# Shaping a minibinder against human NATD1

A glutamate flanked in sequence by two tyrosines marks the binding site on our target, human Protein NATD1. The strands there mix nonpolar and polar side chains, while nearby loops carry arginines.

Target sequence: MAHSAAAVPLGALEQGCPIRVEHDRRRRQFTVRLNGCHDRAVLLYEYVGKRIVDLQHTEVPDAYRGRGIAKHLAKAALDFVVEEDLKAHLTCWYIQKYVKENPLPQYLERLQP

The starting binder, a helical protein of 86 residues: GSEEEEKAVKELADIFFEKYKEAVKSEENPNLEIYKKLKKDKDFKKGIKELAKKMGLKGSEFEAYREVFRQVQPVIDEKLDEFLKQ

The two are predicted to dock like this:
Amino acid sequence: MAHSAAAVPLGALEQGCPIRVEHDRRRRQFTVRLNGCHDRAVLLYEYVGKRIVDLQHTEVPDAYRGRGIAKHLAKAALDFVVEEDLKAHLTCWYIQKYVKENPLPQYLERLQP
Amino acid sequence: GSEEEEKAVKELADIFFEKYKEAVKSEENPNLEIYKKLKKDKDFKKGIKELAKKMGLKGSEFEAYREVFRQVQPVIDEKLDEFLKQ
């Protein structure tokens, strides 16, 4: 589920469409396009020094909550931290919750309180 | 202009680096600690907001804040790295 697809879906959560997380490194965000790209869910991060990121904020429009979108965003962000061999500070409460519920060693060893 | 904006970024960075450098120098991760202090600092937030207006940034206040912060933070990090050098 950590794959960013090159495919061009019309949008997440339309019937038959998978949730696809896109990573915009320039804007330092992960996004899921919704409703034919009219709406979007995001997870925002900032670099702190050379090898640390702060996973700052997760925002999912109310109409799309309860569908696992925030979970996909959190997983993509944490997998990014692991793949890039970074450390992560967790400002965002949802990601703190996600890690508590999914306490993978590769995530836990990279946390910076 | 661009030159005026770059100068303003450096000035804001210098003010808050100087404010916090002593408080964070002995921390395990000084860059992270100064970042945490900046996020809570009302004067810093005000300075970022004023600079965003000077730059004419469009979009939400939050997006404009993030863009200015992105420009200020590396300057602070560089000053901090130099300060901590042996």
């Amino acid at each position: 589920m950590a794959h960013s697809a090159a495919a061009v879906p019309l949008g997440a959560l339309e019937q038959g469409c998978p949730i696809r997380v896109e990573h915009d490194r320039r804007r330092r965000q992960f996004t899921v396009r919704l409703n034919g790209c009219h709406d979007r869910a995001v997870l925002l991060y900032e670099y702190v020094g050379k090898r640390i990121v702060d996973l700052q904020h997760t925002e999912v429009p109310d109409a799309y909550r309860g569908r696992g979108i925030a979970k996909h965003l959190a997983k993509a962000a944490l997998d990014f931290v692991v793949e890039e061999d970074l450390k992560a500070h967790l400002t965002c409460w949802y990601i703190q919750k996600y890690v508590k519920e999914n306490p993978l060693p590769q995530y836990l060893e990279r946390l910076q309180p | 202009g661009s030159e005026e904006e770059e100068k303003a970024v450096k000035e804001l960075a210098d003010i808050f680096f100087e404010k916090y450098k002593e408080a964070v120098k002995s921390e395990e991760n000084p860059n992270l600690e100064i970042y945490k202090k900046l996020k809570k600092d009302k004067d810093f937030k005000k300075g970022i907001k004023e600079l965003a207006k000077k730059m004419g940034l469009k979009g939400s206040e939050f997006e404009a804040y993030r863009e200015v912060f992105r420009q200020v933070q590396p300057v602070i990090d560089e000053k901090l790295d130099e300060f901590l050098k042996q």

Every structure and binding outcome here comes from computation, and none has been measured. Each trial alters the baseline, meaning the best design so far, and is compared with it.

## Trial 1

What happens with valine in place of the binder's Phe17 and histidine in place of its Arg70? Phe17, in helix 1, has no lasting target contact. Arg70, in helix 4, rests against target Arg28 despite their like charges.

Result: The pair is predicted to impair binding severely and is dropped. No reliable bound arrangement emerges, so contacts cannot explain the loss, and neither replacement can be blamed alone.

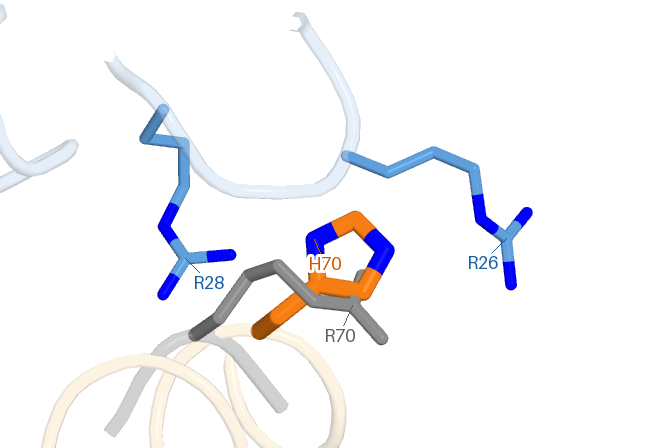
Histidine (new, orange) in place of binder Arg70 (old, gray), with target Arg26 and Arg28 in blue and the old binder overlaid on the new pose. Only one of the repeated predictions is pictured each time, with dashes for its possible hydrogen bonds; some don't hold up in repeat predictions, and the text doesn't count them.

## Trial 2

How does the binder fare with lysine in place of Glu28, aspartate in place of Asn29 and tryptophan in place of Asp77? Of the loop residues, Glu28 has no regular partner and Asn29 grazes target Ile52 and Gln112. Asp77, in helix 4, brushes target Gly49.

Result: Predicted binding is essentially unchanged, and the baseline stays. Trp77 lies against target Val48 and Gly49, but binder Leu32 and Asn31 lose their packing there. The large ring may simply trade one contact for another.

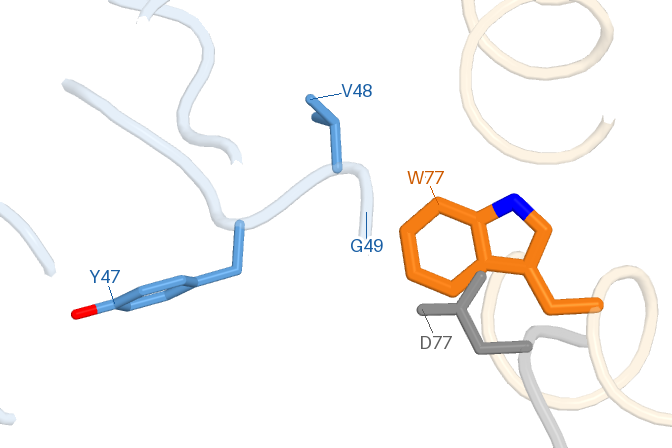
Tryptophan in place of binder Asp77, with target Tyr47, Val48 and Gly49.

## Trial 3

In binder helix 2, Asn31 rests on target Gly49, while Lys39 forms a salt bridge with target Asp54 and a hydrogen bond to Thr91. Binder Phe69, in helix 4, lacks a stable contact. What follows from aspartate in place of Asn31 and methionine in place of both Lys39 and Phe69?

Result: Together they are predicted to impair binding greatly, and none is kept. Asp31 only skims target Val48 and Gly49, and neither methionine engages the target. The binder shifts, taking Phe62 and Arg66 off target Leu44. That rearrangement may be the cost, but its cause is not isolated.

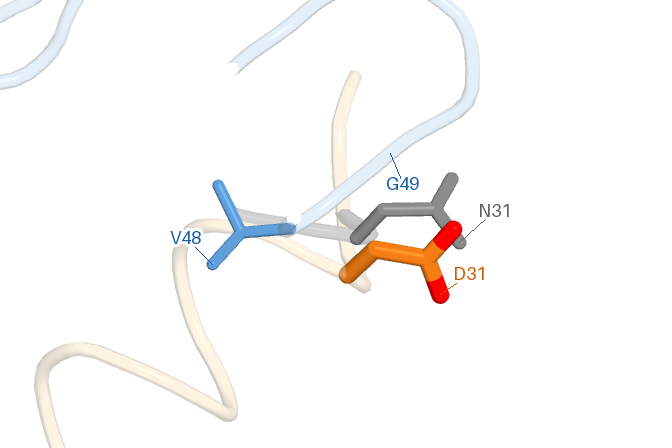
Aspartate in place of binder Asn31, with target Val48 and Gly49.

## Trial 4

What does glutamate in place of binder Asn31 do on its own? The neutral amide lying against target Gly49 becomes a longer, negatively charged side chain.

Result: This replacement is predicted to improve binding and enters the baseline. Glu31 touches target Val48 and Gly49 only lightly, but binder Arg70 gains a salt bridge with target Glu46 and a hydrogen bond to the Arg27 backbone. The benefit may therefore be indirect, through the seating of helix 4.

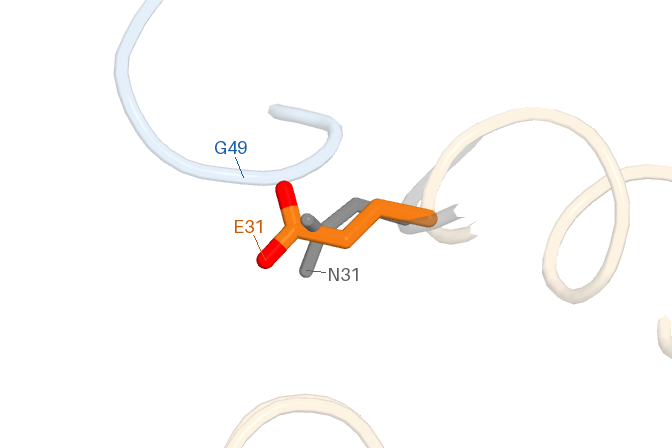
Glutamate in place of binder Asn31, with target Gly49.

## Trial 5

Binder Lys39 pairs its charge with target Asp54 and hydrogen bonds to Thr91. What is the effect of histidine in place of Lys39?

Result: Binding is predicted to hold about level, so lysine stays. The shorter, mostly neutral histidine loses these bonds and merely brushes target Thr91. They may add little net stability, as is common when water competes for polar groups.

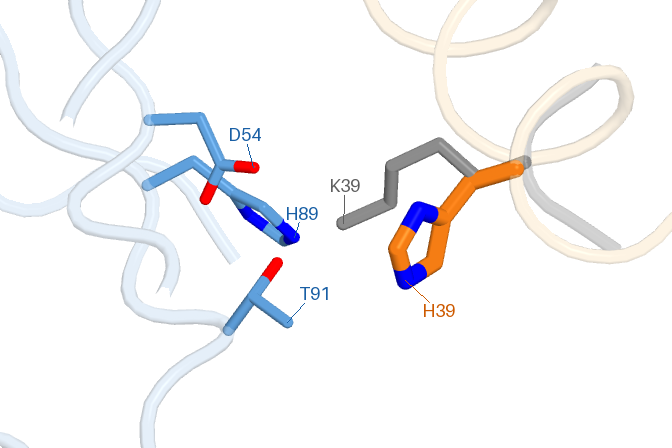
Histidine in place of binder Lys39, with target Asp54, His89 and Thr91.

## Trial 6

What comes of phenylalanine in place of binder Arg66? From helix 4, this arginine hydrogen bonds to the target backbone at Arg27, Arg28 and Tyr45, leans on Leu44 and forms a salt bridge with Glu46.

Result: The replacement is predicted to impair binding sharply and is discarded. Phe66 settles against target Gln56 instead. Its ring carries neither charge nor hydrogen bond donors, so loss of the polar network is the likely reason.

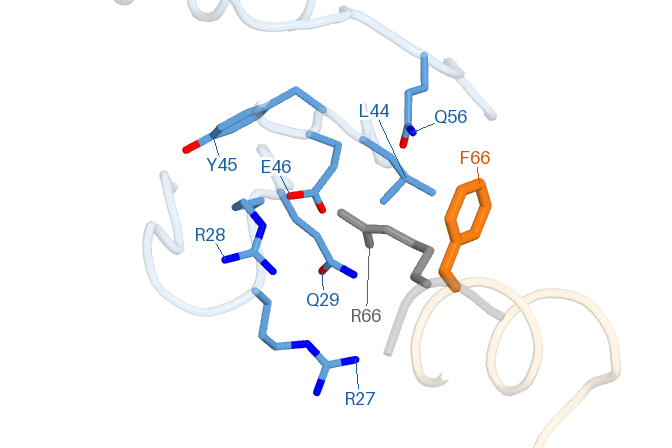
Phenylalanine in place of binder Arg66, with target Arg27, Arg28, Gln29, Leu44, Tyr45, Glu46 and Gln56.

## Trial 7

The binder's loop residue Asn29 grazes target Ile52 and Gln112, and its Gln73, in helix 4, hydrogen bonds to the backbone of target Tyr47. What happens with glycine in place of Asn29 and tyrosine in place of Gln73?

Result: Predicted binding is badly impaired, leaving no trustworthy complex, and the baseline stands. Glycine might loosen the loop, or tyrosine might fit poorly where the amide met the strand. The trial cannot separate these possibilities.

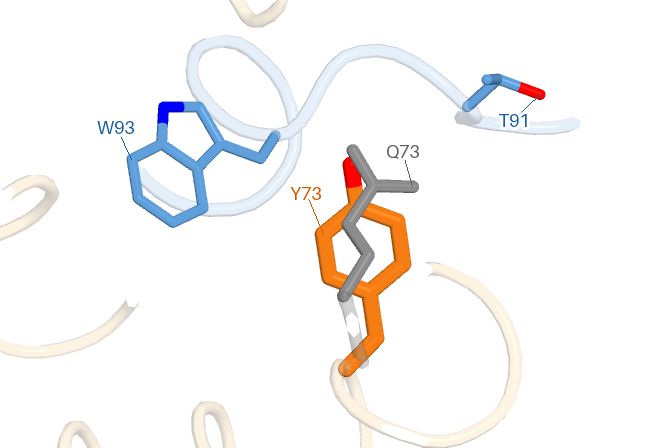
Tyrosine in place of binder Gln73, with target Thr91 and Trp93 and the old binder overlaid on the new pose.

## Trial 8

How does the binder respond to threonine in place of Asn29 and histidine in place of Arg70? Asn29 skims target Ile52 and Gln112. Arg70 bonds to target Glu46 and the Arg27 backbone while lying against the positive Arg28.

Result: The pair is predicted to improve binding, and both are carried forward. Thr29 keeps the light contacts, while His70 rests on target Arg28 and hydrogen bonds to Glu46. Binder Glu31 now reaches target Ile52, and binder Asp77 bonds to the backbone of target Gly49. These additions may account for the gain, though neither replacement earns sole credit. His70 also appeared in trial 1, so context evidently matters.

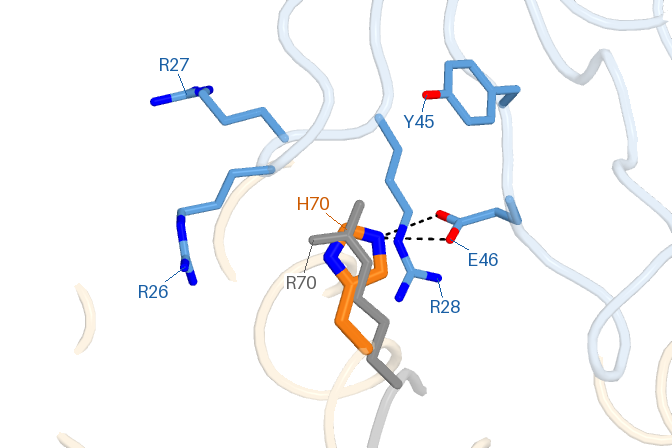
Histidine in place of binder Arg70, with target Arg26, Arg27, Arg28, Tyr45 and Glu46.

## Trial 9

What follows from glutamine in place of Gly1, leucine in place of Lys37 and methionine in place of Pro74? These binder residues sit at the chain's start, in helix 2 and in helix 4, respectively, and none consistently touches the target.

Result: Binding is predicted to improve, and all three join the baseline. The new residues also lack lasting contacts. Binder Asp77 gains packing against target Gly49, while binder His70 loses its bond to target Glu46. Contacts explain little here. Removing proline may steady helix 4, but that replacement is not tested alone.

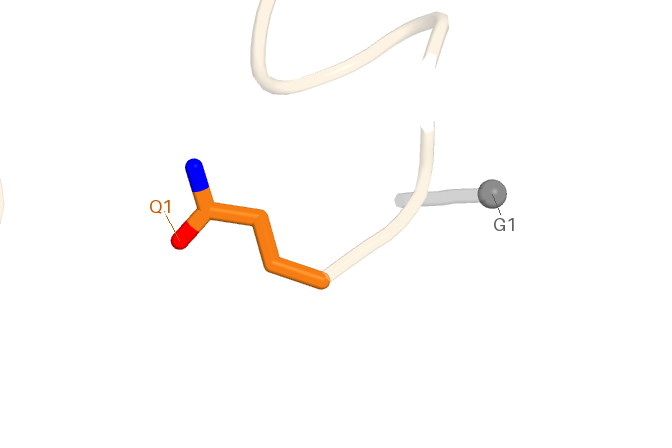
Glutamine in place of binder Gly1, with the old binder overlaid on the new pose and no target residue near enough to draw.

## Trial 10

Binder Phe62, in helix 4, lays its ring against target Leu44. What does glycine in place of Phe62 do?

Result: Little change in binding is predicted, and phenylalanine remains. Gly62 makes no lasting contact and binder Asp77 leaves target Gly49, but binder Glu63 gains a salt bridge with target Arg40, which may compensate.

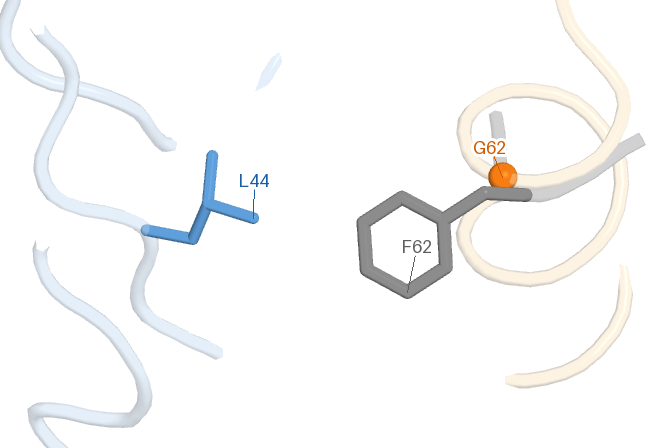
Glycine in place of binder Phe62, with target Leu44.

## Trial 11

How does the binder fare with tyrosine in place of Lys39 and isoleucine in place of Arg66? Lys39 bonds to target Asp54 and Thr91. Arg66 engages target Glu46, Leu44 and the nearby backbone.

Result: These replacements are predicted to impair binding heavily and are rejected. No dependable pose is found. Given trials 5 and 6, losing Arg66 is the likelier cause, since isoleucine's side chain can make none of its polar bonds.

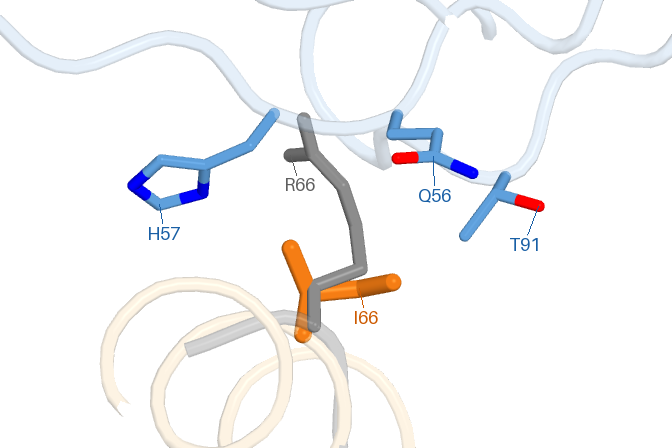
Isoleucine in place of binder Arg66, with target Gln56, His57 and Thr91 and the old binder overlaid on the new pose.

## Trial 12

Binder His70 rests against target Arg28. What happens with the original arginine in place of His70?

Result: Predicted binding hardly moves, so histidine stays. Arg70 brings a like charge near target Arg28, while binder Glu63 gains a salt bridge with target Arg27. This suggests that relief of charge repulsion alone does not explain trial 8.

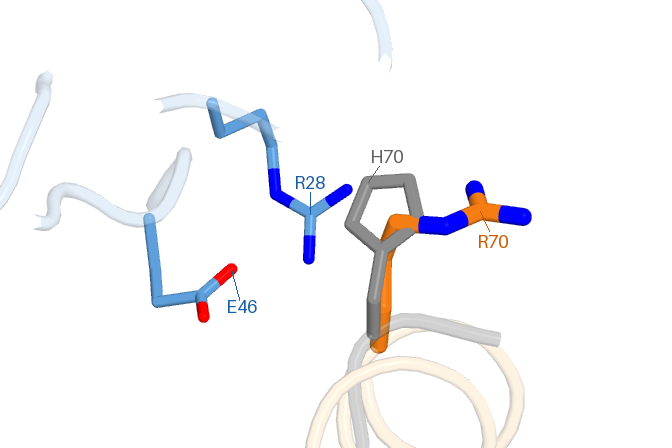
Arginine in place of binder His70, with target Arg28 and Glu46.

## Trial 13

What comes of restoring glycine in place of binder Gln1 and asparagine in place of binder Thr29? Gln1 has no regular partner, and Thr29 lightly touches target Ile52 and Gln112.

Result: The pair is predicted to impair binding slightly and is set aside. Asn29 gains a hydrogen bond to target Gln112, but binder Glu31 loses its packing on target Val48 and Ile52, as does binder Asp77 on target Gly49. That packing may be worth more than the new bond.

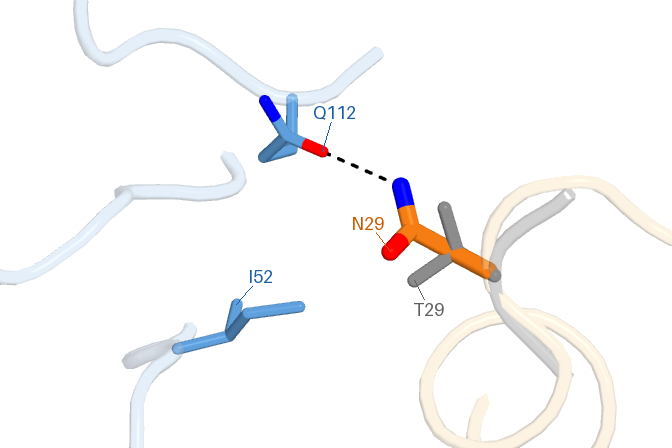
Asparagine in place of binder Thr29, with target Ile52 and Gln112.

## Trial 14

Binder His70 leans on target Arg28, and binder Asp77 lies against target Gly49, hydrogen bonding to its backbone. What is the effect of arginine in place of His70 and phenylalanine in place of Asp77?

Result: Binding is expected to stay much the same, and the baseline is retained. Arg70 again sits near target Arg28, and Phe77 covers target Val48 and Gly49, while binder Glu31 loses packing on target Val48 and Ile52. As in trial 2, an aromatic ring here seems only to exchange contacts.

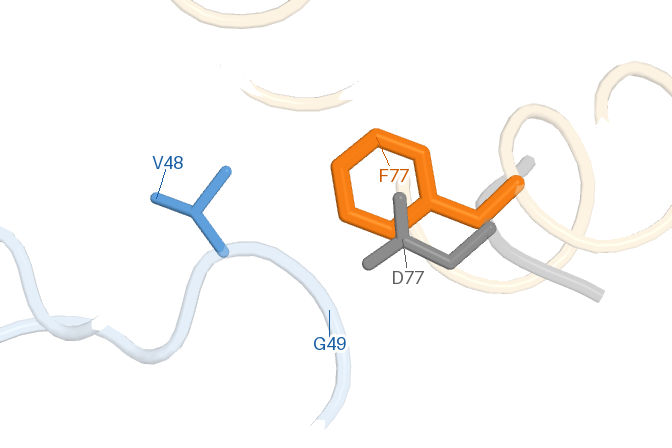
Phenylalanine in place of binder Asp77, with target Val48 and Gly49.

## Trial 15

How does the binder respond to valine in place of Phe17, lysine in place of Ala23 and alanine in place of Lys39? The first two, in helix 1, have no stable target contact. Lys39 bonds to target Asp54 and Thr91.

Result: No appreciable change in binding is predicted, and none is adopted. The new residues do not engage the target, though binder Glu63 pairs with target Arg40. Lys39 again looks dispensable, and Val17 is tolerated in this setting despite trial 1.

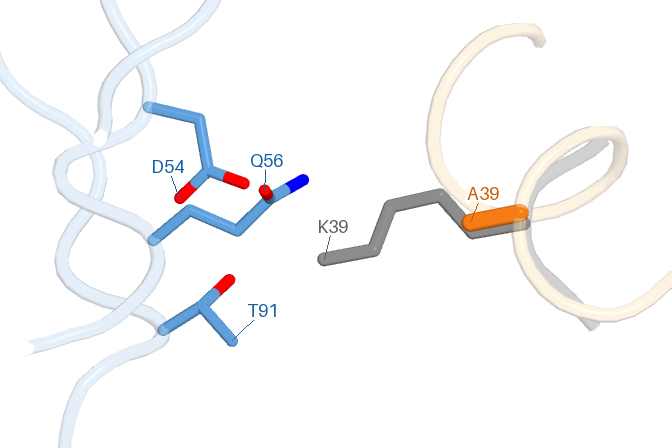
Alanine in place of binder Lys39, with target Asp54, Gln56 and Thr91.

## The design and the site

The best design overall is the baseline from trial 9, predicted to bind far better than the start through a confidently modelled interface. It carries Gln1, Thr29, Glu31, Leu37, His70 and Met74.

Final sequence: QSEEEEKAVKELADIFFEKYKEAVKSEETPELEIYKLLKKDKDFKKGIKELAKKMGLKGSEFEAYREVFHQVQMVIDEKLDEFLKQ

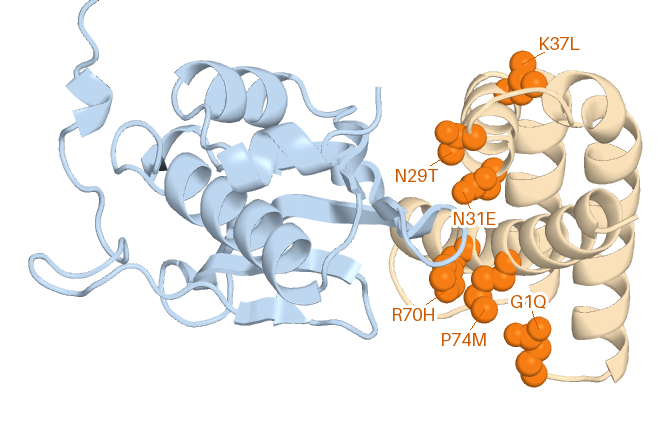
The whole final complex, with the target pale blue, the binder pale orange and side chains that differ from the start as orange spheres.

Above all, the predictions favor arginine at binder position 66, where it can pair with target Glu46 and hydrogen bond to the surrounding backbone. In helix 2 they favor glutamate at 31, which ends up against target Val48, Gly49 and Ile52. Binder Leu32 supplies nonpolar packing on target Val48, His89 and Gln112, and binder Tyr35 combines packing with hydrogen bonds to target Asp54 and Gln56. Neither is ever replaced, so their importance is inferred from contacts alone.

Other binder positions look permissive. Position 70 accepts histidine or arginine, 39 tolerates histidine or alanine, and 62 tolerates glycine. At 77, aromatic rings show no advantage over aspartate. Threonine at 29 and a helix-friendly residue at 74 are reasonable choices, although their support comes only from combined replacements.

The predictions argue against a hydrophobic side chain at binder position 66. They also disfavor three combinations whose members cannot be blamed individually: Gly29 with Tyr73, Asp31 with Met39 and Met69, and, in the starting binder, Val17 with His70.